# Antibody mutations at the interface with a Burkholderiaceae regulator

The target is a putative transcriptional regulator from Burkholderiaceae, possibly a single domain of it. The site spans helices and adjoining loops and mixes charged, polar and hydrophobic side chains. The binder is an antibody Fv with a heavy chain (HC) and a light chain (LC).

Target sequence: MKSAKQLIDELCADGFTQARIAELAEVTQATISRMQAGVSEGRAGTLRKLFEIHQQHFGDKTAEQVAA

Starting design: VH: QVQLQESGPGLVKPSETLSLTCTVSGGSVKNILYRWGWIRQPPGKGLEWIGSINHSGSTKYNPSLKSRVTISVDTSKNQFSLKMNSMTAADTAVYYCARVTPPEDKSAPPDAPLSFDYWGQGTLVTVSS VL: QSALTQPPSVSGAPGQRVAISCTGSSANIGAGNNVHWYQQLPRTAPKLLIYGNKPGHSGVPDRFSGSQSGTSASLVITGLQPEDEADYFCQSFDNSLEAWVFGTGTKVTVL

Modelled complex:
């Protein structure tokens, strides 16, 4: 199971900023920064949103490539 | 691929409330990456953004219309809706629903202006007695 | 009136270059906000054509390009084709209005 840090790192490597992730997860950018730094694991609800953002972004990208 | 379809009455009496629904297929209103929006176009005129909603029901409205507008989402029907109170002749327009997506450019900041990549066919709403 | 102003119409013969201006202000384009362009074919919904300076979807021909400088933006069509006859709208975010704003629209006529 990927950690919050891994999810955020992978999203950022693919063009997301901390501010965009924070907006989607409905938390502050400071919260995302602390989670990416490994200082905080965040709340379970935030982690679930990070999983969902990651799944939709990487799964959606693959589906579009196949459909094209 | 995502498709959007507007539905609702084409005629509304002055002072009454417009109610439109957008049905989404080939995608989900639950998708956390996207917002779902309403835009209108008066006959022979330009486009006006009305507002948008995300998967959790968080709305953003054009401040010039905010007092009269409510956007809602029904995830069980894969739909989102527009209600606009106190309709006048000036509100006669083609109403479009659209998917709101962030820029694809990796260098753009995440709070950069969003675009409307998929649109419904539009529905004409006439306000007349 | 409109936060983004466009000429009402432009025209050109097939193969010619046309440019559509989008004049904004320090509150929108001049604030560094991206400009997007939509093509609206007759009696159809608008379609995202240019997003920033990139094609909005894979079917957009290379002859369409967007640029911006200062408080203005431009859509350029090189090698104008009959199927390019449509209405074109620019779009940006206006920081003062706190709203997405669209240009007044330009009808492109192919002679």
């Amino acid at each position: 199971m990927k950690s919050a840090k891994q999810l955020i790192d992978e999203l950022c490597a693919d063009g997301f900023t901390q501010a965009r992730i924070a907006e989607l997860a409905e938390v502050t950018q400071a919260t995302i920064s602390r989670m990416q730094a490994g200082v905080s694991e965040g709340r379970a609800g935030t982690l679930r949103k990070l999983f969902e953002i990651h799944q939709q972004h990487f799964g959606d990208k693959t589906a579009e490539q196949v459909a094209a | 691929q995502v498709q959007l379809q507007e539905s609702g009455p084409g005629l509304v009496k002055p002072s009454e409330t417009l109610s439109l629904t957008c049905t989404v297929s080939g995608g989900s209103v639950k998708n956390i990456l996207y917002r779902w929006g309403w835009i209108r176009q008066p006959p022979g005129k330009g486009l006006e953004w009305i507002g948008s909603i995300n998967h959790s029901g968080s709305t953003k409205y054009n401040p010039s219309l905010k007092s009269r507008v409510t956007i809602s989402v029904d995830t069980s029907k894969n739909q989102f809706s527009l209600k606009m109170n106190s309709m006048t002749a000036a509100d006669t327009a083609v109403y479009y629903c659209a998917r709101v997506t962030p820029p694809e450019d990796k260098s753009a900041p995440p709070d950069a202006p969003l675009s409307f990549d998929y649109w419904g066919q539009g529905t004409l709403v006439t306000v007349s007695s | 009136q409109s936060a983004l102003t466009q000429p009402p119409s432009v025209s050109g013969a097939p193969g010619q270059r046309v440019a559509i201006s989008c004049t904004g202000s320090s509150a929108n384009i001049g604030a560094g906000n991206n400009v997007h362009w939509y093509q609206q074919l007759p009696r159809t919904a608008p379609k995202l054509l240019i997003y920033g300076n990139k094609p909005g979807h894979s079917g957009v021909p290379d002859r369409f390009s967007g640029s911006q400088s200062g408080t203005s933006a431009s859509l350029v069509i090189t090698g104008l084709q009959p199927e390019d006859e449509a209405d074109y709208f620019c779009q940006s975010f206006d920081n003062s209005l706190e709203a997405w704003v669209f240009g007044t629209g330009t009808k492109v006529t192919v002679l």

All structures, and every gain, loss or tie described here, come from computation rather than measurement. Numbering is sequential along each chain, and residues without a chain label belong to the target. Each design is built from and compared with the baseline, the best design so far.

## HC serine 58 to aspartate and proline 110 to alanine

HC Ser58, in CDR-H2, grazes Glu26, and HC Pro110, in CDR-H3, rests against Ala19. Mutating both gives a design that ranks far lower, with no reliable pose. Aspartate may repel Glu26 and alanine may loosen the loop, but their effects cannot be separated.

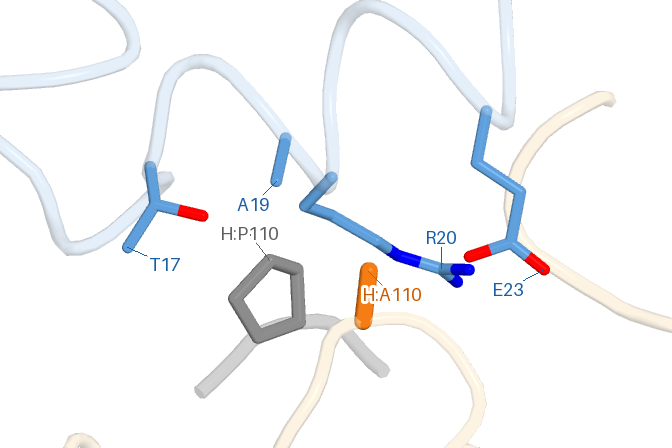
HC proline 110 to alanine is overlaid on the earlier pose near Ala19 and Arg20, with the old side chain gray, the new one orange and target residues blue. In every panel, a dashed line is a polar contact in that particular model; the text follows the consensus of the predictions, so the two can differ.

## HC proline 102 to phenylalanine and proline 110 to leucine

These CDR-H3 prolines contact Arg20 and Ala19, respectively. With both replaced, the ranking is essentially unchanged, and the baseline stays. HC Phe102 touches Arg20 and Glu23, HC Leu110 meets Thr17, and HC Lys106 gains contacts with Ala13 and Asp14. HC Glu104 also approaches the like-charged Glu64, which may offset those gains.

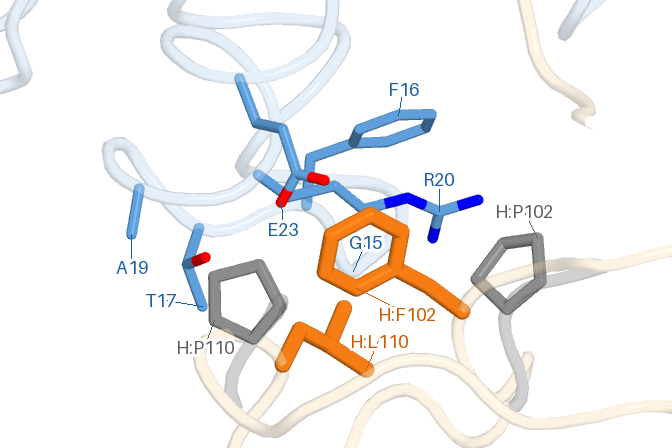
HC proline 102 to phenylalanine and proline 110 to leucine are shown with Thr17, Arg20 and Glu23.

## HC proline 102 to phenylalanine and glutamate 104 to histidine

HC Pro102 lies against Arg20, while HC Glu104 has no stable partner. The modelled interface improves, and this design becomes the baseline. HC Phe102 packs against Phe16 and Arg20, and HC His104 brushes His57 and Glu64. Aromatic packing and the removal of a negative charge near Glu64 could both contribute.

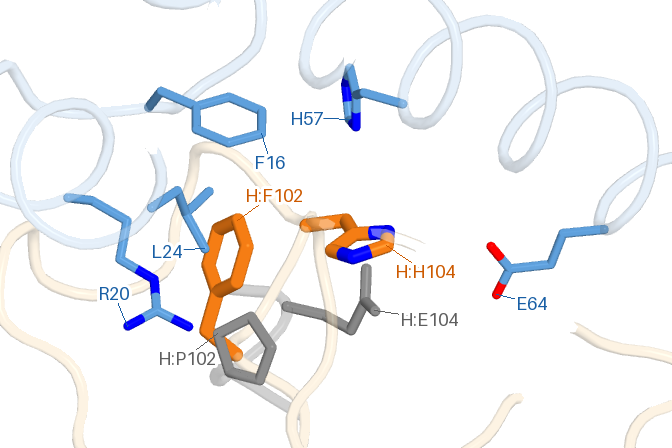
HC proline 102 to phenylalanine and glutamate 104 to histidine appear with Phe16, Arg20, His57 and Glu64.

## HC isoleucine 32 to lysine and leucine 33 to tyrosine

In CDR-H1, HC Ile32 packs against Lys49, Glu52 and Ile53, and HC Leu33 against Ile53, Gln56 and His57. The double mutant ranks far lower, and its pose cannot be placed with confidence. A positive charge near Lys49, a bulkier ring, or both may disrupt the aliphatic packing around Ile53.

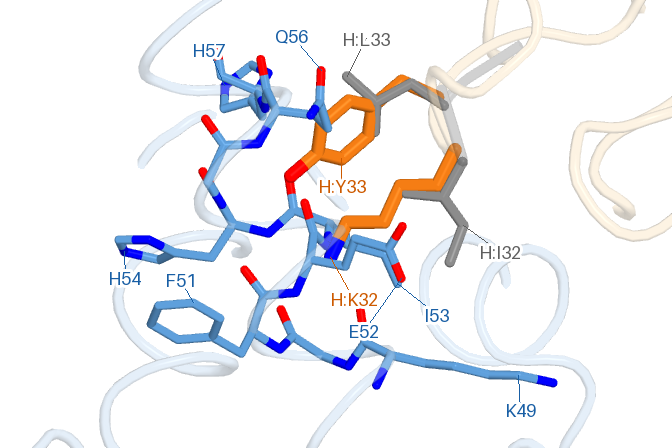
HC isoleucine 32 to lysine and leucine 33 to tyrosine are overlaid on the earlier pose beside Lys49, Ile53 and His57.

## HC tyrosine 34 to arginine

HC Tyr34, in CDR-H1, hydrogen-bonds to the target's Asp60. With arginine here, the modelled interface deteriorates. HC Arg34 forms a salt bridge with Asp60, but the one between HC Lys60 and Glu23 disappears, so the new charge pair may come at the cost of another.

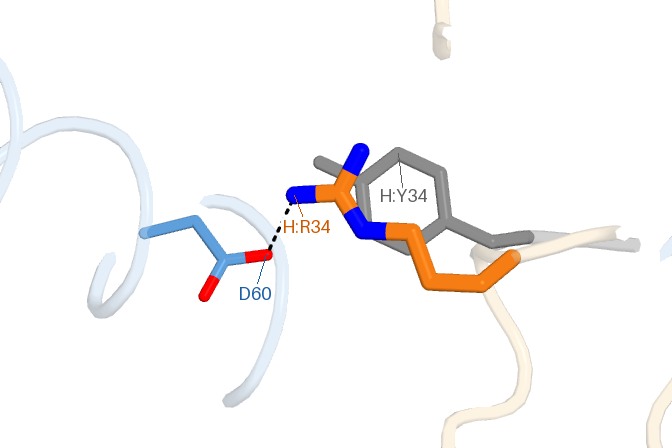
HC tyrosine 34 to arginine is shown with the target's Asp60.

## HC asparagine 31 to glutamate

HC Asn31, in CDR-H1, packs against Gln56 and hydrogen-bonds to it. The glutamate design ranks lower. Packing persists, but the hydrogen bond goes, even as the backbones of HC Ile32 and HC Leu33 gain bonds to Gln56. A short, neutral amide seems to suit this position better.

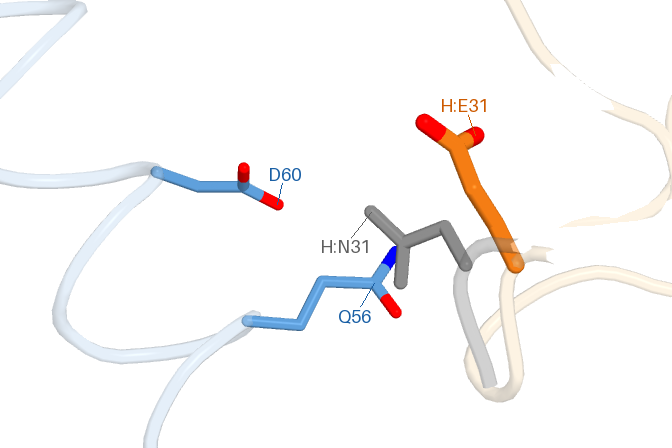
HC asparagine 31 to glutamate appears with Gln56 and Asp60.

## HC serine 56 to lysine and lysine 106 to asparagine

HC Ser56, in CDR-H2, hydrogen-bonds to Glu26, and HC Lys106, in CDR-H3, contacts Asp14. Changing the pair sends the ranking far lower and leaves no dependable pose. The new lysine might be repelled by Lys49, or the old one missed beside Asp14; neither is tested alone.

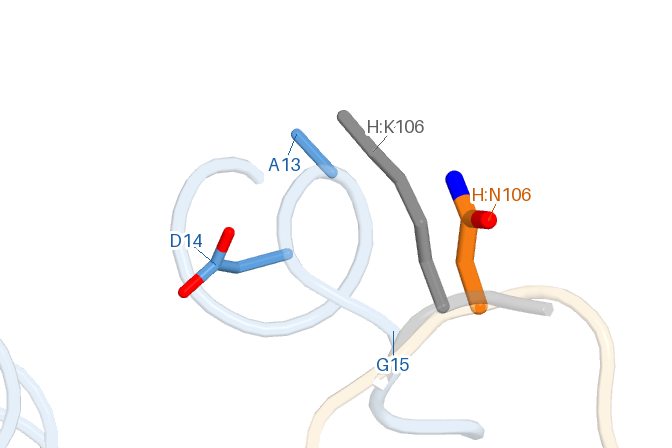
HC lysine 106 to asparagine is shown with Ala13, Asp14 and Gly15.

## HC serine 56 to tyrosine

This mutation replaces the serine that bonds to Glu26, leaving the rest of the baseline intact. The design ranks far higher and becomes the baseline. HC Tyr56 packs against Lys49 and Glu52 and hydrogen-bonds to Glu52, while HC Ser58 takes over the bond to Glu26. HC Pro110 gains contact with Asp14 and a backbone bond to Arg20, although HC Phe102 leaves Arg20. Tyrosine probably succeeds by laying its ring along long charged side chains while still offering a hydroxyl.

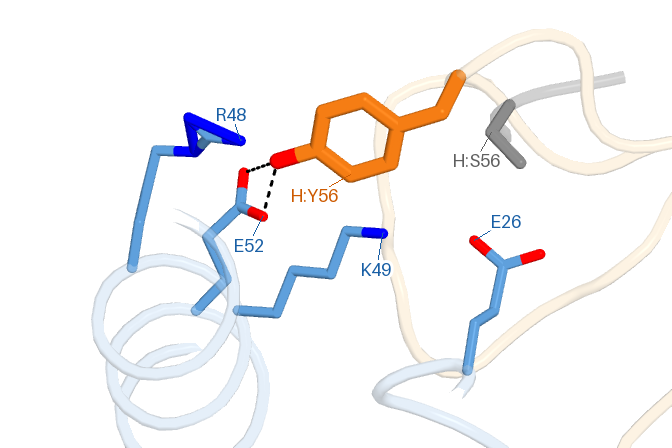
HC serine 56 to tyrosine appears with Glu26, Arg48, Lys49 and Glu52.

## HC threonine 101 to lysine

HC Thr101, in CDR-H3, makes no lasting target contact. Lysine lowers the ranking and finds no partner either. HC Phe102 and HC His104 gain packing, but HC Pro110 loses Asp14, Gly15 and Phe16, suggesting an indirect effect on loop shape.

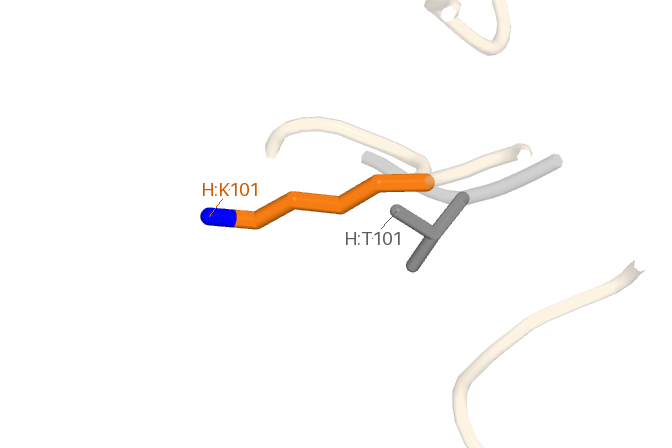
HC threonine 101 to lysine is shown, with no target residue close enough to draw.

## HC proline 103 to tyrosine and leucine 114 to isoleucine

Within CDR-H3, HC Pro103 has no steady partner, and HC Leu114 contacts Arg20. The modelled interface improves, and both mutations enter the baseline. HC Tyr103 packs against and hydrogen-bonds to His57, which HC Leu33 releases, while HC Ile114 only skims Arg20 and Glu23. HC Phe102 gains Arg20 and Leu24, although contacts with Asp14 and Thr17 are lost. The tyrosine is a plausible contributor but is not isolated.

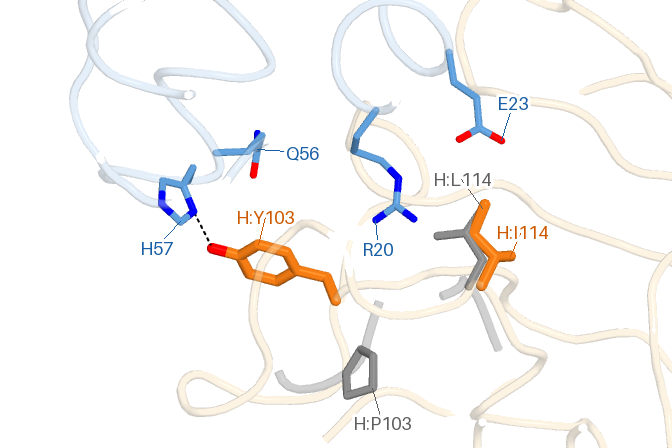
HC proline 103 to tyrosine and leucine 114 to isoleucine appear with Arg20, Glu23 and His57.

## HC phenylalanine 102 to histidine and tyrosine 103 to valine

HC Phe102 now covers Phe16, Arg20 and Leu24, and HC Tyr103 engages His57. The design replacing both ranks lower. HC His102 keeps only Arg20, and HC Val103 has no stable contact. HC Leu33 regains Ile53 and His57, apparently too little to compensate.

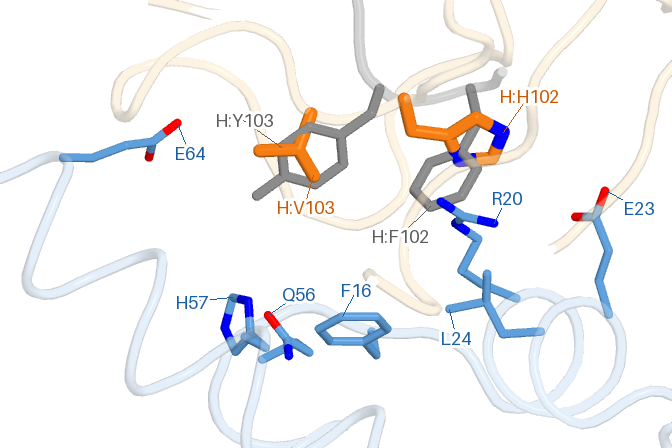
HC phenylalanine 102 to histidine and tyrosine 103 to valine are shown with Phe16, Arg20, Leu24 and His57.

## HC phenylalanine 102 to proline

This mutation restores the starting residue in place of the ring touching Phe16, Arg20 and Leu24. The modelled interface deteriorates. HC Pro102 reaches only Arg20, and because nothing else is mutated, the result supports a role for phenylalanine, probably in covering the two hydrophobic residues.

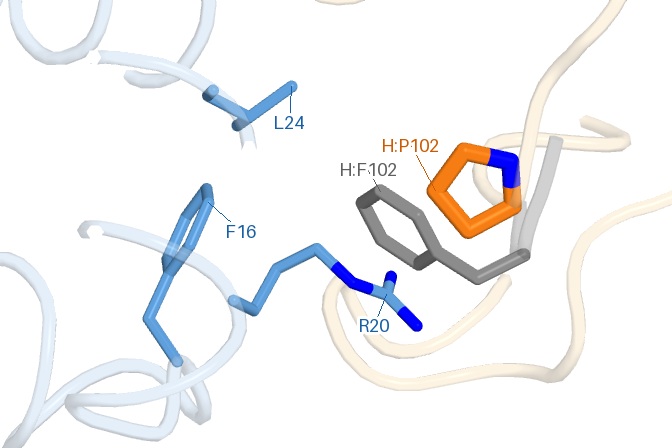
HC phenylalanine 102 to proline appears with Phe16, Arg20 and Leu24.

## HC tyrosine 103 to threonine and alanine 112 to phenylalanine

HC Tyr103 bonds to His57, and the backbone of HC Ala112, also in CDR-H3, bonds to Arg20. The ranking falls. HC Thr103 loses His57 and only grazes Arg20. HC Phe112 packs against Arg20, but the backbone bonds from HC positions 110 and 112 vanish. Threonine's hydroxyl seems to lack the reach, and the added ring may unsettle the loop.

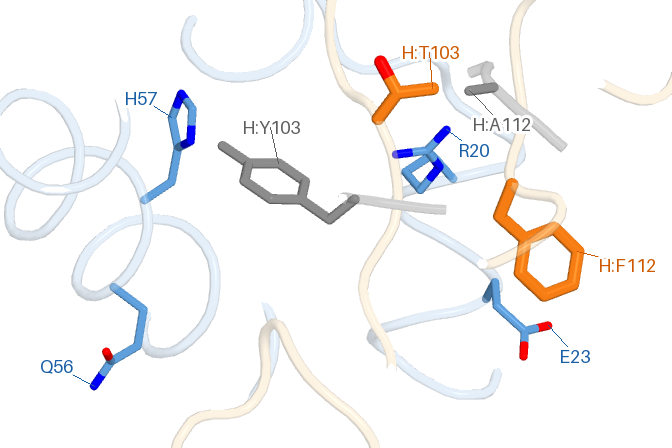
HC tyrosine 103 to threonine and alanine 112 to phenylalanine are shown with Arg20 and His57.

## HC proline 110 to leucine and aspartate 111 to histidine

HC Pro110 lies against Gly15 and Phe16 with its backbone bonded to Arg20; HC Asp111 lightly touches Gly15, Thr17 and Arg20. This design ranks far lower, and the pose shifts. HC Leu110 keeps the bond but moves to Thr17 and Ala19, while HC His111 has no steady partner. HC Phe102 loses Phe16, and HC Ala112 its bond to Arg20. Leucine was tolerated in an earlier combination, so the loss may reflect the missing aspartate or the altered loop context.

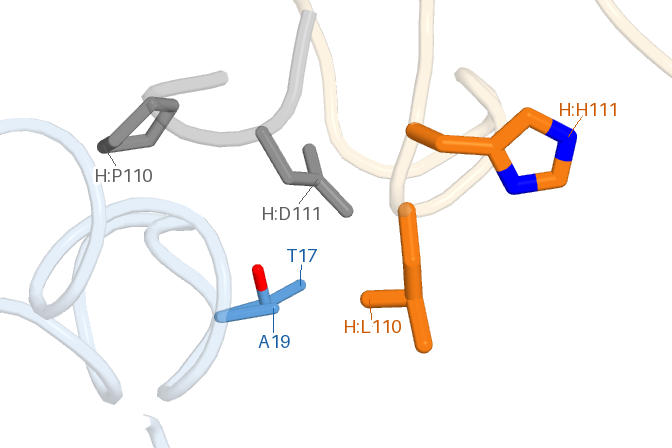
HC proline 110 to leucine and aspartate 111 to histidine appear near Thr17 and Ala19, with the old binder overlaid on the new pose.

## HC tyrosine 103 to glutamine and proline 110 to isoleucine

HC Tyr103 contacts His57, and HC Pro110 contacts Gly15, Phe16 and Arg20. With both mutated, the modelled interface deteriorates. HC Gln103 finds no stable partner, HC Ile110 merely brushes Gly15 and Thr17, and HC Ala112 loses its bond to Arg20. Losing either the aromatic ring or proline's rigidity could be responsible.

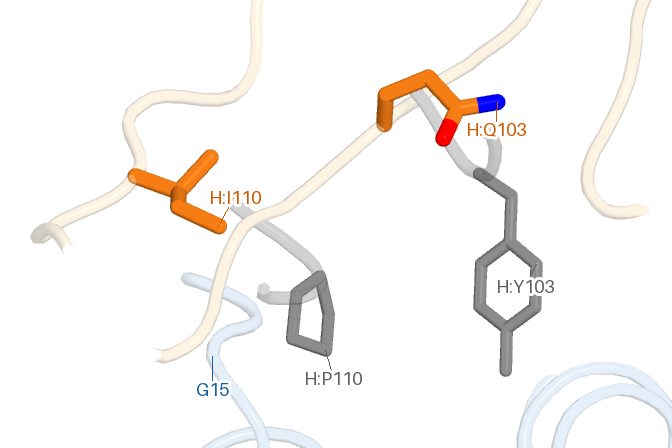
HC tyrosine 103 to glutamine and proline 110 to isoleucine appear near Gly15, with the old binder overlaid on the new pose.

## What the predictions favor

The best design carries HC Tyr56, Phe102, Tyr103, His104 and Ile114, with the LC unchanged. It ranks far higher than the start, and its interface is predicted with confidence.

Final design: VH: QVQLQESGPGLVKPSETLSLTCTVSGGSVKNILYRWGWIRQPPGKGLEWIGSINHYGSTKYNPSLKSRVTISVDTSKNQFSLKMNSMTAADTAVYYCARVTFYHDKSAPPDAPISFDYWGQGTLVTVSS VL: QSALTQPPSVSGAPGQRVAISCTGSSANIGAGNNVHWYQQLPRTAPKLLIYGNKPGHSGVPDRFSGSQSGTSASLVITGLQPEDEADYFCQSFDNSLEAWVFGTGTKVTVL

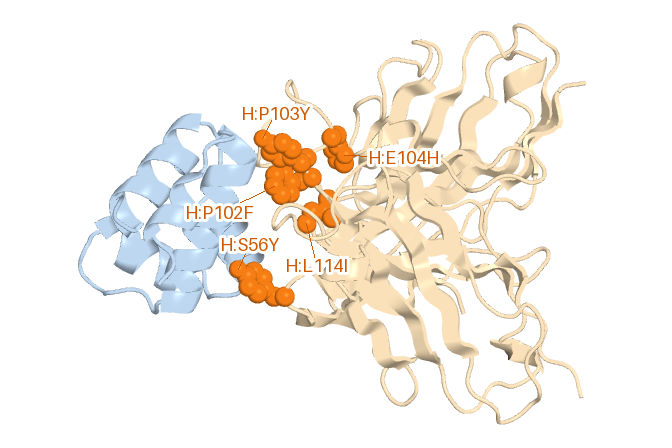
The final complex shows the target in pale blue, the binder in pale orange and the mutated side chains as orange spheres.

The predictions favor aromatic side chains at three HC positions: tyrosine at 56 against Lys49 and Glu52, phenylalanine at 102 over Phe16, Arg20 and Leu24, and tyrosine at 103 against His57. Single mutations support the first two, whereas the third rests on paired changes.

Around these, they favor keeping the neutral HC Asn31 at Gln56 and the aliphatic HC Ile32 and Leu33 along the same helix. HC Asn54 and Ser58 supply hydrogen bonds to Glu26, and HC His55 to Glu52. HC Pro110 and Ala112 present backbone groups to Arg20, and that stretch appears best left intact. The predictions disfavor smaller or more polar replacements for the CDR-H3 aromatics, as well as new charges at HC positions 31, 34 and 101, even when a salt bridge forms.